Q: The target is a tRNA-binding domain-containing protein from Mamiellales, or possibly one domain of it: MRAAAALASRASRFARSNARAPGARARGRARSTVARETRANGKAAELAPLEQRVDLRVGRVLSAKRHEDAEKLYIEEIDLGEPEGPRTILSGLVPYMSAEDIEGKSVIVFANLKARKLAGIPSHGMILAASDASHENVELLVAPEGAVVGERVRFGESDEPQAEPQTPNQIQKKKTWEELQPLLVTNQDCVATYEGAPMMTSAGPVKCATMKGATIG

The starting binder is a nanobody: QVQLQESGGGLVQPGGSLRLSCAASGSTDGIAIMGWYRQDPGKGRELVALITRGGRANYAGSVKGRFTISRDNAKNTVYLEMSSLKPEDTAVYYCNADKWDSTWELEEFWGQGTQVTVSS

Modelled complex:
Amino acid sequence: MRAAAALASRASRFARSNARAPGARARGRARSTVARETRANGKAAELAPLEQRVDLRVGRVLSAKRHEDAEKLYIEEIDLGEPEGPRTILSGLVPYMSAEDIEGKSVIVFANLKARKLAGIPSHGMILAASDASHENVELLVAPEGAVVGERVRFGESDEPQAEPQTPNQIQKKKTWEELQPLLVTNQDCVATYEGAPMMTSAGPVKCATMKGATIG
Amino acid sequence: QVQLQESGGGLVQPGGSLRLSCAASGSTDGIAIMGWYRQDPGKGRELVALITRGGRANYAGSVKGRFTISRDNAKNTVYLEMSSLKPEDTAVYYCNADKWDSTWELEEFWGQGTQVTVSS
Repeated sequence: MRAAAALASRASRFARSNARAPGARARGRARSTVARETRANGKAAELAPLEQRVDLRVGRVLSAKRHEDAEKLYIEEIDLGEPEGPRTILSGLVPYMSAEDIEGKSVIVFANLKARKLAGIPSHGMILAASDASHENVELLVAPEGAVVGERVRFGESDEPQAEPQTPNQIQKKKTWEELQPLLVTNQDCVATYEGAPMMTSAGPVKCATMKGATIG
Repeated sequence: QVQLQESGGGLVQPGGSLRLSCAASGSTDGIAIMGWYRQDPGKGRELVALITRGGRANYAGSVKGRFTISRDNAKNTVYLEMSSLKPEDTAVYYCNADKWDSTWELEEFWGQGTQVTVSS
């Protein structure tokens, strides 16, 4: 594994020459040969690129209501296109925005997060937002108009099938979010990125309203 | 470990004013939200006001226009300026502080409370 990473480091030089990646936005299938073979062998989620281990989906917020007892929490019902109906997801957004700022929005949901009780209510995912380091300001990440409810976002322009995401237990045990989250940042166009690659829906990039260089969580 | 120390409570006549203070100490990096709750005898705790590190304030309807929350981030201190006080404002006032973790969970910290009594 580490030898493959060392080769991937030299193969960054080699990836331009060897991966034939090229076009350059070719988004080269050839440069992905190892990942594709690994995926086919049934351990793809464990061996997948870090950003493909999470399941980030476009969700439509059907309602946002204040929690009766935990005054800083909203209870959101969010449509992810799932046959069992919308998910109940709680967020700590009350101090930062009104319910009207959330209702009806197409947000990004971390969908393979293990469910957790927040103030007595199970929360079945997490809404992603941009924030500065001290949480002075918080803004939703919003999918552009035309994005499909329930679609999985991707980072960058590749049209290759993404790896299967990790299970919620794997996310927890391997601390996948803790590893990924520091690498997510908005760019100078307020686009959510992973190591510079834009977070994309079928309708275009996911953005926050105004925050550049903000962390995402 | 965050410790919250309230001060400024006391007895005041209706229509009077008080200023509460709450200083946070300990591991104060990452405190995003500070605020005040109050508790009447025999009732649950209710939100009075809260303020983000960026200064956005939220108030309970019963105190809006009469109370002002502010904070001094350099001193890790939150203030509640209470004016036009009414007997129904009588309560123990608790300072509250929250830190966010990476999964949007809040870690809450509470002070011991300070008594405010509005009575002639």

Where does it sit?

A: Numbering each chain sequentially, it covers target Pro95 and Tyr96 on a helix, and the loops bearing Lys72 and His135. All structures and outcomes here are computed predictions, not measurements.

Q: Do Thr52Ser and Ser102Thr together push affinity up or down?

A: Sharply down, by prediction. Thr52 in CDR2 rests against target Pro95 and Tyr96, while Ser102 in CDR3 has no steady partner. The variant cannot be placed reliably. Losing threonine's methyl may matter, but the edits aren't separated. The starting design remains the incumbent, the best so far, on which each round builds.

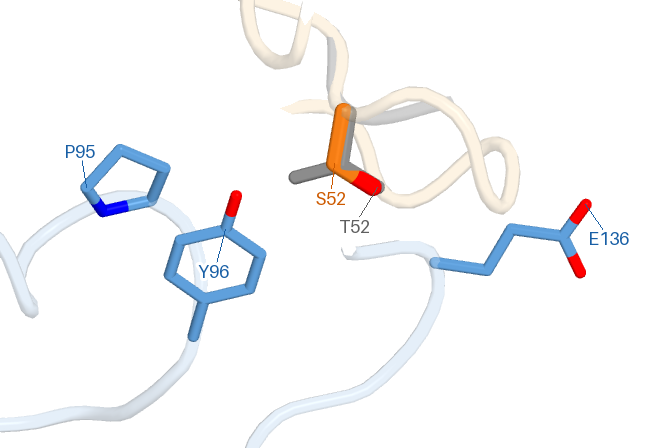
Thr52Ser is shown with the old side chain gray, the new one orange, and target Pro95, Tyr96 and Glu136 blue. Each close-up shows one of several predicted models, with close polar atoms joined by dashes; the discussion ignores those that don't recur across predictions.

Q: With Thr52Met, Ser102Phe and Glu105Gln, would the complex be more or less stable?

A: Much less stable in the model. Only Thr52 has steady contacts to lose, as Glu105 in CDR3 also lacks a partner. With no dependable pose, the cause stays open.

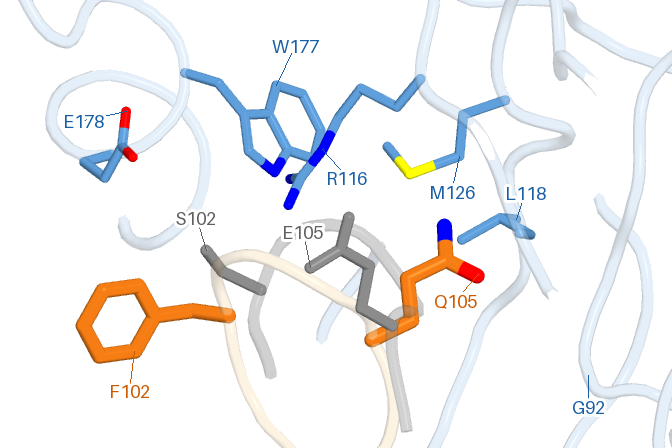
Glu105Gln and Ser102Phe appear with target Arg116, Met126 and Trp177.

Q: Are Asp98Glu and Ser102Ala positive, negative or null for affinity?

A: Strongly negative, the prediction says. Asp98 in CDR3 forms a salt bridge with target Lys72. Glutamate keeps the charge but may reach too far, though the variant has no clear placement and Ser102Ala could contribute.

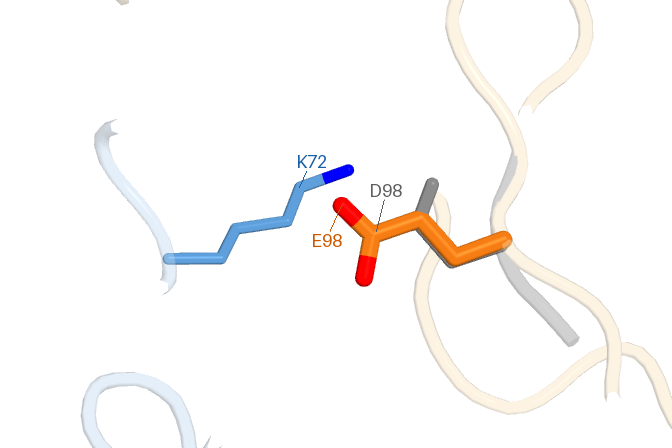
Asp98Glu is shown beside target Lys72.

Q: Is the variant with Ile33Leu, Ser102Tyr and Leu106Phe worth pursuing?

A: No, it is predicted to bind worse. Ile33 in CDR1 lies against target Pro95 and Tyr96; in a shifted pose, leucine trades Tyr96 for Lys72. In CDR3, Tyr102 reaches target Gln181, while position 106 stays unengaged. Losing the aromatic neighbor may outweigh the additions.

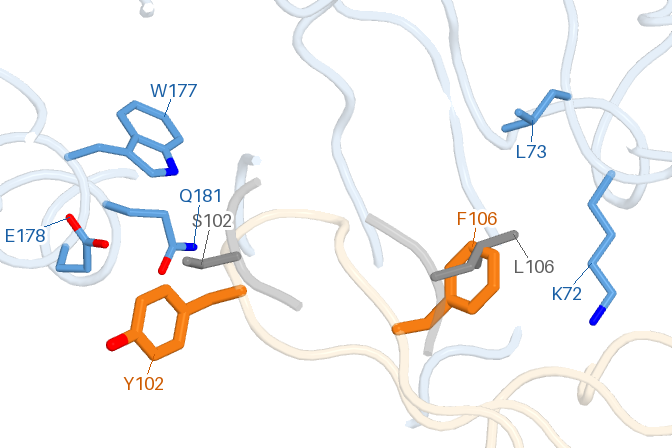
Leu106Phe and Ser102Tyr appear with target Lys72, Trp177 and Gln181.

Q: Does the binder gain or lose affinity with Asn58Gln and Glu105Asp?

A: It gains predicted affinity, and both edits enter the incumbent. Asn58 in CDR2 only grazes target Val94 and Pro95. As the pose shifts, the longer glutamine nestles against Val94 and hydrogen-bonds to its backbone and to target Arg66. Binder Asp105 gains a salt bridge with target Arg116, so either edit could be responsible.

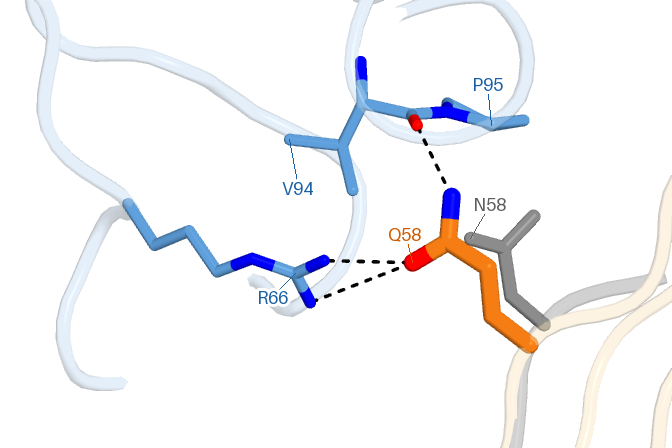
Asn58Gln is shown with target Arg66, Val94 and Pro95.

Q: If the binder carried Thr52Gln, would binding get stronger?

A: No, it is expected to weaken greatly. This edit alone leaves no trustworthy pose, suggesting that a long, polar side chain cannot replace compact threonine against target Pro95 and Tyr96.

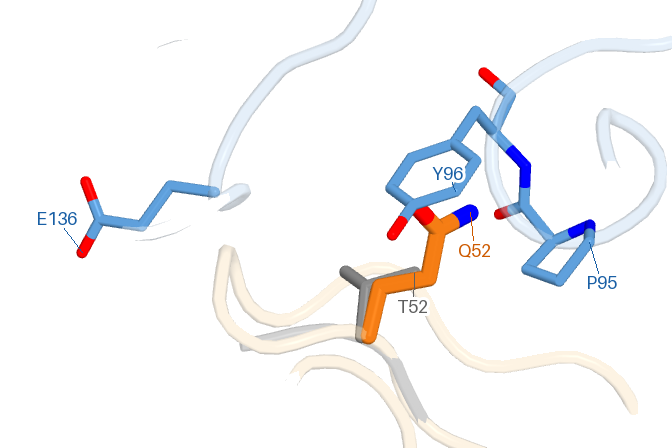
Thr52Gln appears with target Pro95, Tyr96 and Glu136.

Q: Which way do Leu50Val and Thr103Val push affinity?

A: Far down, in the prediction. Leu50 in CDR2 contacts target Lys72 and Pro95, and Thr103 in CDR3 brushes target Trp177. The edits shorten one side chain and remove the other's hydroxyl, but the variant's placement is too uncertain to say which matters.

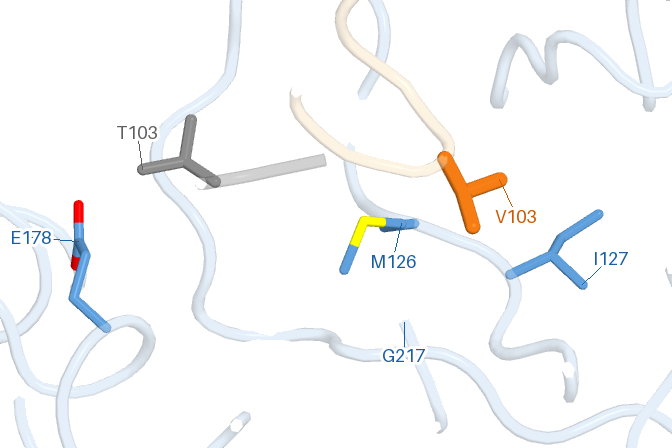
Thr103Val is shown with target Met126, Ile127, Glu178 and Gly217.

Q: Would Trp100Phe make the complex more or less stable?

A: More stable, as modelled, so it joins the incumbent. Either ring at this CDR3 position leans on target His135. The pose shifts, and binder Trp104 gains contact with target Ala130 and a hydrogen bond to Thr215. The smaller ring may let the loop settle better.

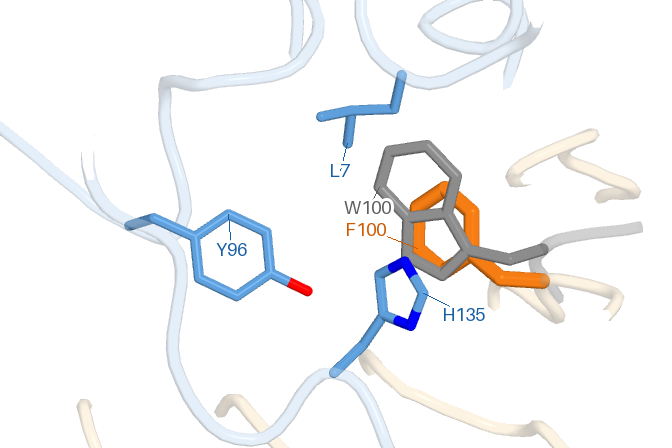
Trp100Phe appears with target Leu7, Tyr96 and His135.

Q: How would you rate Thr52His for affinity?

A: Strongly negative, by computation. Histidine hydrogen-bonds to the backbone of target Pro95, but in a different pose, without threonine's packing against Pro95 and Tyr96. The new bond apparently cannot make up for that fit.

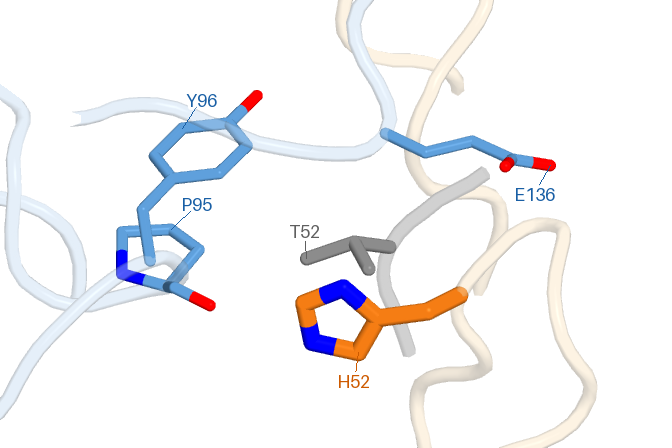
Thr52His is shown with target Pro95, Tyr96 and Glu136.

Q: Is Arg56Ala with Ser102Ala worth pursuing?

A: No, predicted binding is far worse. Arg56 in CDR2 lies along target Tyr96 and hydrogen-bonds to the backbone of Pro95 and Tyr96. Alanine's side chain lacks both the reach and the donors, and no convincing pose emerges. Binder Ser102 has no steady contact, making the arginine the likelier loss.

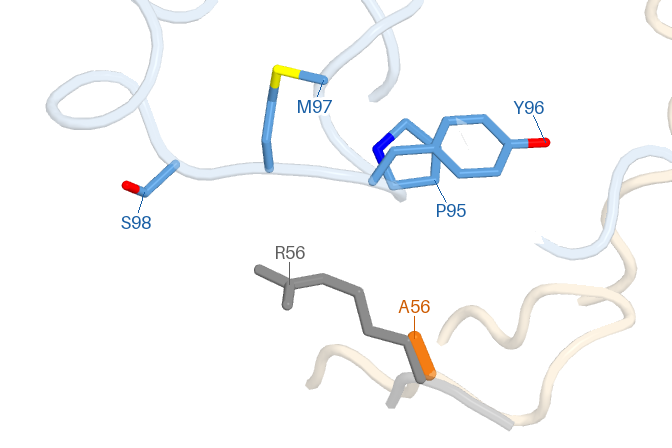
Arg56Ala appears with target Pro95, Tyr96, Met97 and Ser98.

Q: Does a variant with Thr103His and Asp105Asn gain or lose affinity?

A: It loses affinity in the model. Thr103 skims target Gln181, whereas histidine rests on Trp177. Binder Asp105, by now paired with target Arg10, loses that salt bridge as neutral asparagine, which merely brushes target Arg116 and Leu118. The shifted pose also breaks binder Glu108's bridge to target Lys72, so lost charge pairing is a plausible cause.

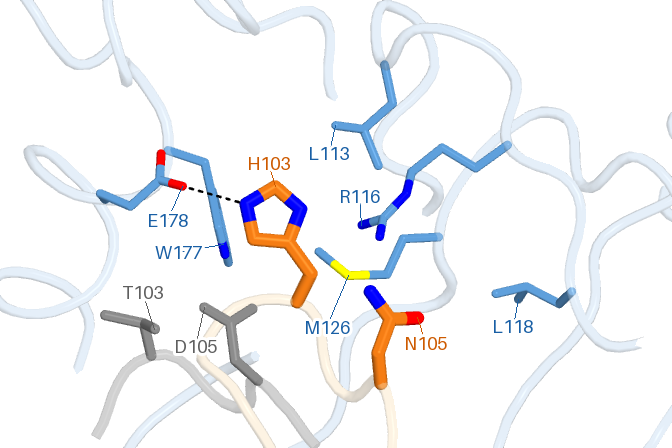
Thr103His and Asp105Asn are shown with target Arg116, Leu118 and Trp177.

Q: Would Thr52Tyr strengthen binding?

A: No, it is predicted to weaken severely. Threonine's fit against target Pro95 and Tyr96 gives way to no reliable pose. As with glutamine and histidine, the replacement is probably too large.

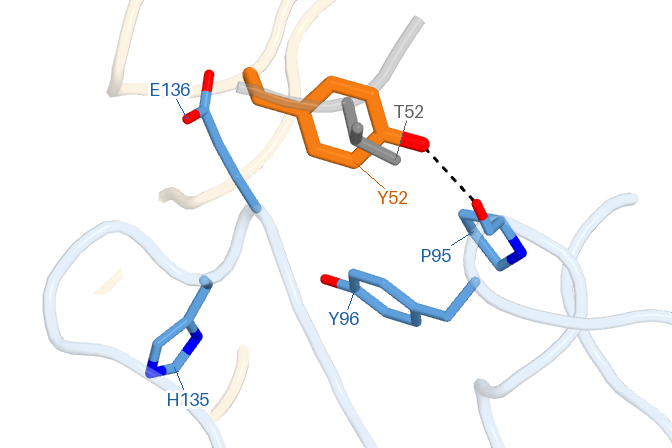
Thr52Tyr appears with target Pro95, Tyr96, His135 and Glu136.

Q: Does Ile33Val push affinity up or down?

A: Far up, by prediction, and it is carried forward. Valine, one carbon smaller, keeps the contacts with target Pro95 and Tyr96 while the pose shifts. In CDR2, Arg53 gains contact with target His135 and a hydrogen bond to the Ser134 backbone, and binder Gly54 bonds backbone to backbone with target Glu136. Binder Phe100 leaves target His135, and binder Trp104 leaves target Ala130 and Ser131. Trimming the side chain seems to let CDR2 seat better.

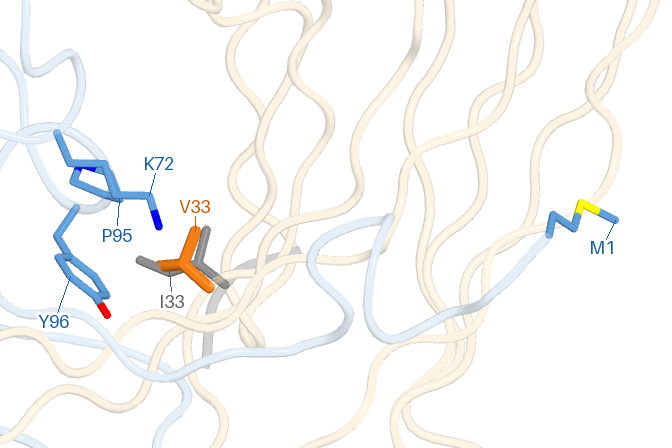
Ile33Val is shown with target Met1, Lys72, Pro95 and Tyr96.

Q: With Asp29Ser, Asp101Leu and Trp104Ile, is the complex more or less stable?

A: More stable, as computed, and all three enter the incumbent. Position 29 in CDR1 has no steady contact either way, and position 101 in CDR3 keeps its backbone hydrogen bond to target Gln181. Binder Trp104 spreads across target Leu113, Arg116, Ser123, Gly125 and Met126; after a pose shift, isoleucine sits against Leu118 and Met126. An aliphatic group suits those nonpolar partners, but this round isolates no single edit.

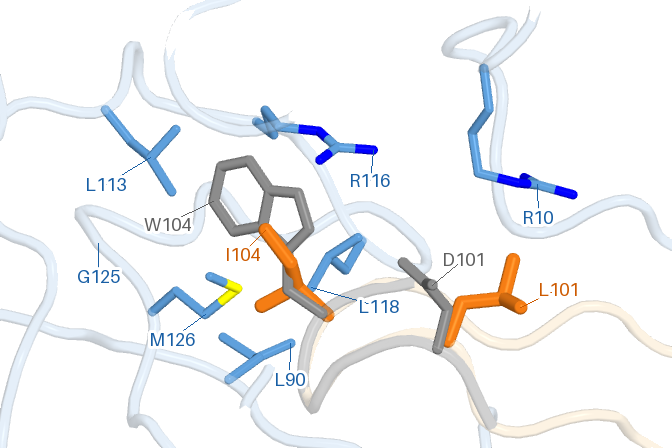
Trp104Ile and Asp101Leu appear with target Leu113, Arg116, Leu118 and Met126.

Q: Is Thr103Ser positive, negative or null?

A: Null, most likely, on the prediction, so the incumbent stays. Thr103 now touches target Ser91 and Leu93 and hydrogen-bonds to the backbones of Gly92 and Ile127. Serine gives up that packing but keeps both bonds and adds a backbone bond to target Gly217, while binder Phe100 picks up target Leu93. These changes may cancel.

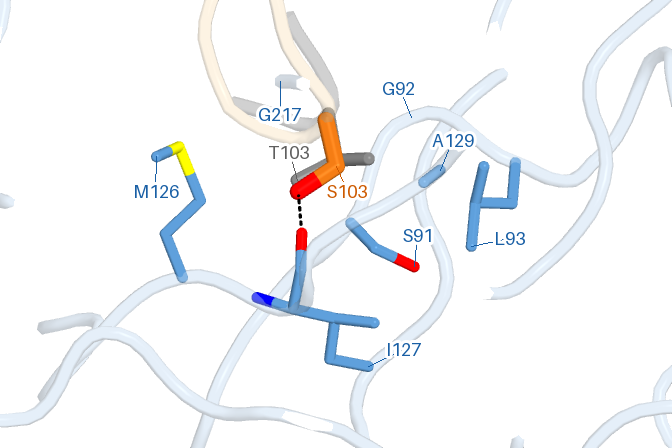
Thr103Ser is shown with target Ser91, Gly92, Leu93, Ile127 and Gly217.

Q: Is Gly30Asn worth pursuing?

A: Not for binding, which is predicted to stay about the same. In CDR1, asparagine turns glycine's glancing contact with target His135 into a fuller one, but binder Arg53 loses its bond to the target's Ser134 backbone, perhaps an even trade. The edit isn't kept.

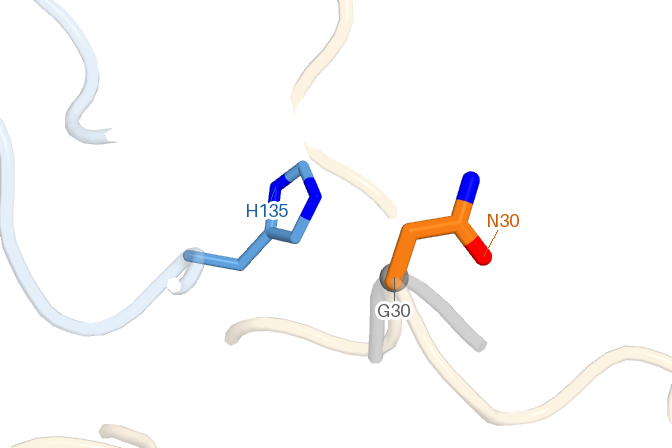
Gly30Asn appears beside target His135.

Q: Do Leu50Pro, Gly54Ser and Leu106Tyr bring a gain or loss of affinity?

A: A large predicted loss. Binder position 50 still touches target Pro95, and position 106 keeps the incumbent's contact with target Lys72. Ser54 swaps glycine's backbone bond with target Glu136 for a hydrogen bond to Asn137. The shifted pose adds some contacts, but parts binder Thr52 from target Pro95 and binder Gln58 from target Arg66. Adding proline and removing glycine both restrict the backbone, which may distort CDR2.

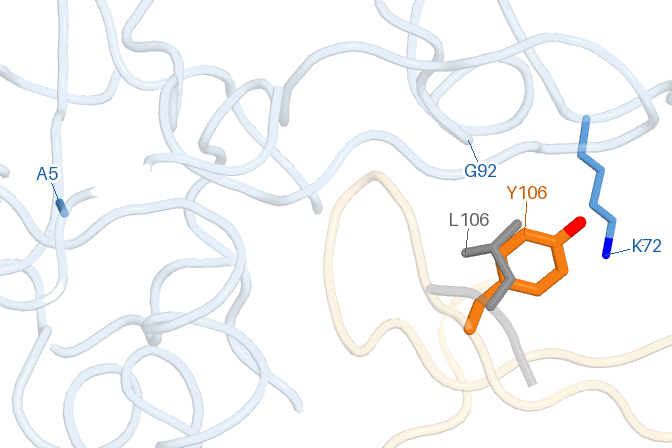
Leu106Tyr is shown with target Ala5, Lys72 and Gly92.

Q: If the binder carried Thr103Ile, would binding get stronger?

A: No, it is expected to weaken greatly. Isoleucine touches target Ser91 and Met126, but the bonds to Gly92 and Ile127 vanish. As the pose shifts, binder Leu47, Leu50 and Arg53 also lose contacts. Since serine is tolerated here, the hydroxyl looks like the important feature.

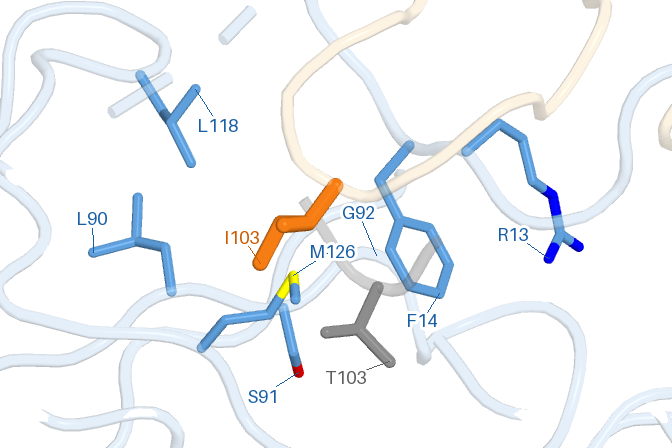
Thr103Ile appears with target Ser91, Gly92, Leu118 and Met126.

Q: Which design comes out best overall?

A: The incumbent carrying Asp29Ser, Ile33Val, Asn58Gln, Trp100Phe, Asp101Leu, Trp104Ile and Glu105Asp. It is predicted to bind far better than the start, with a confidently modelled interface.

Its sequence is: QVQLQESGGGLVQPGGSLRLSCAASGSTSGIAVMGWYRQDPGKGRELVALITRGGRAQYAGSVKGRFTISRDNAKNTVYLEMSSLKPEDTAVYYCNADKFLSTIDLEEFWGQGTQVTVSS

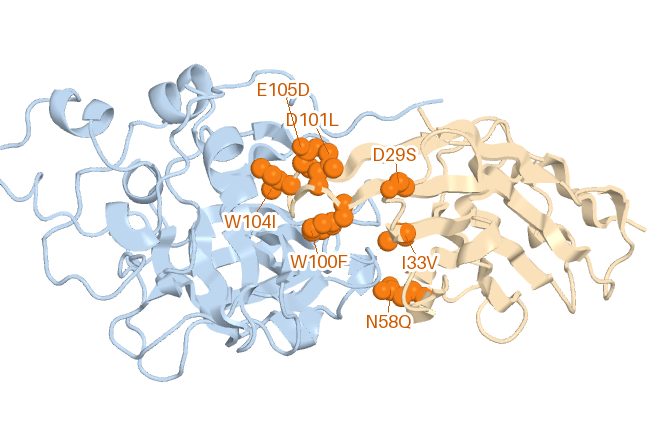
The whole final complex shows the target in pale blue and the binder in pale orange, with side chains that differ from the start as orange spheres.

Q: What does this target want from a binder?

A: Against target Pro95 and Tyr96, the predictions favor compact, branched side chains: valine at binder position 33 and threonine at 52, both supported by single edits. Around them, the best design has Leu50 for packing, Arg56 and Gln58 for hydrogen bonds to the target's helix backbone, and Arg53 and Gly54 along the target's Ser134 to Glu136 loop. Acidic Asp98 and Glu108 on the binder pair with target Lys72. These surrounding roles rest on contacts or combined edits, so they are less certain.

In CDR3, the predictions favor phenylalanine over tryptophan at 100, where it ends up against target Tyr96, Ser131 and Val138, and a small hydroxyl-bearing residue at 103 to engage the target's backbone. Isoleucine at 104 appears to suit target Leu118 and Met126.

They argue against enlarging binder position 52 or making 103 purely hydrophobic and, more tentatively, against stripping Arg56, disturbing the salt bridges or constraining the CDR2 backbone.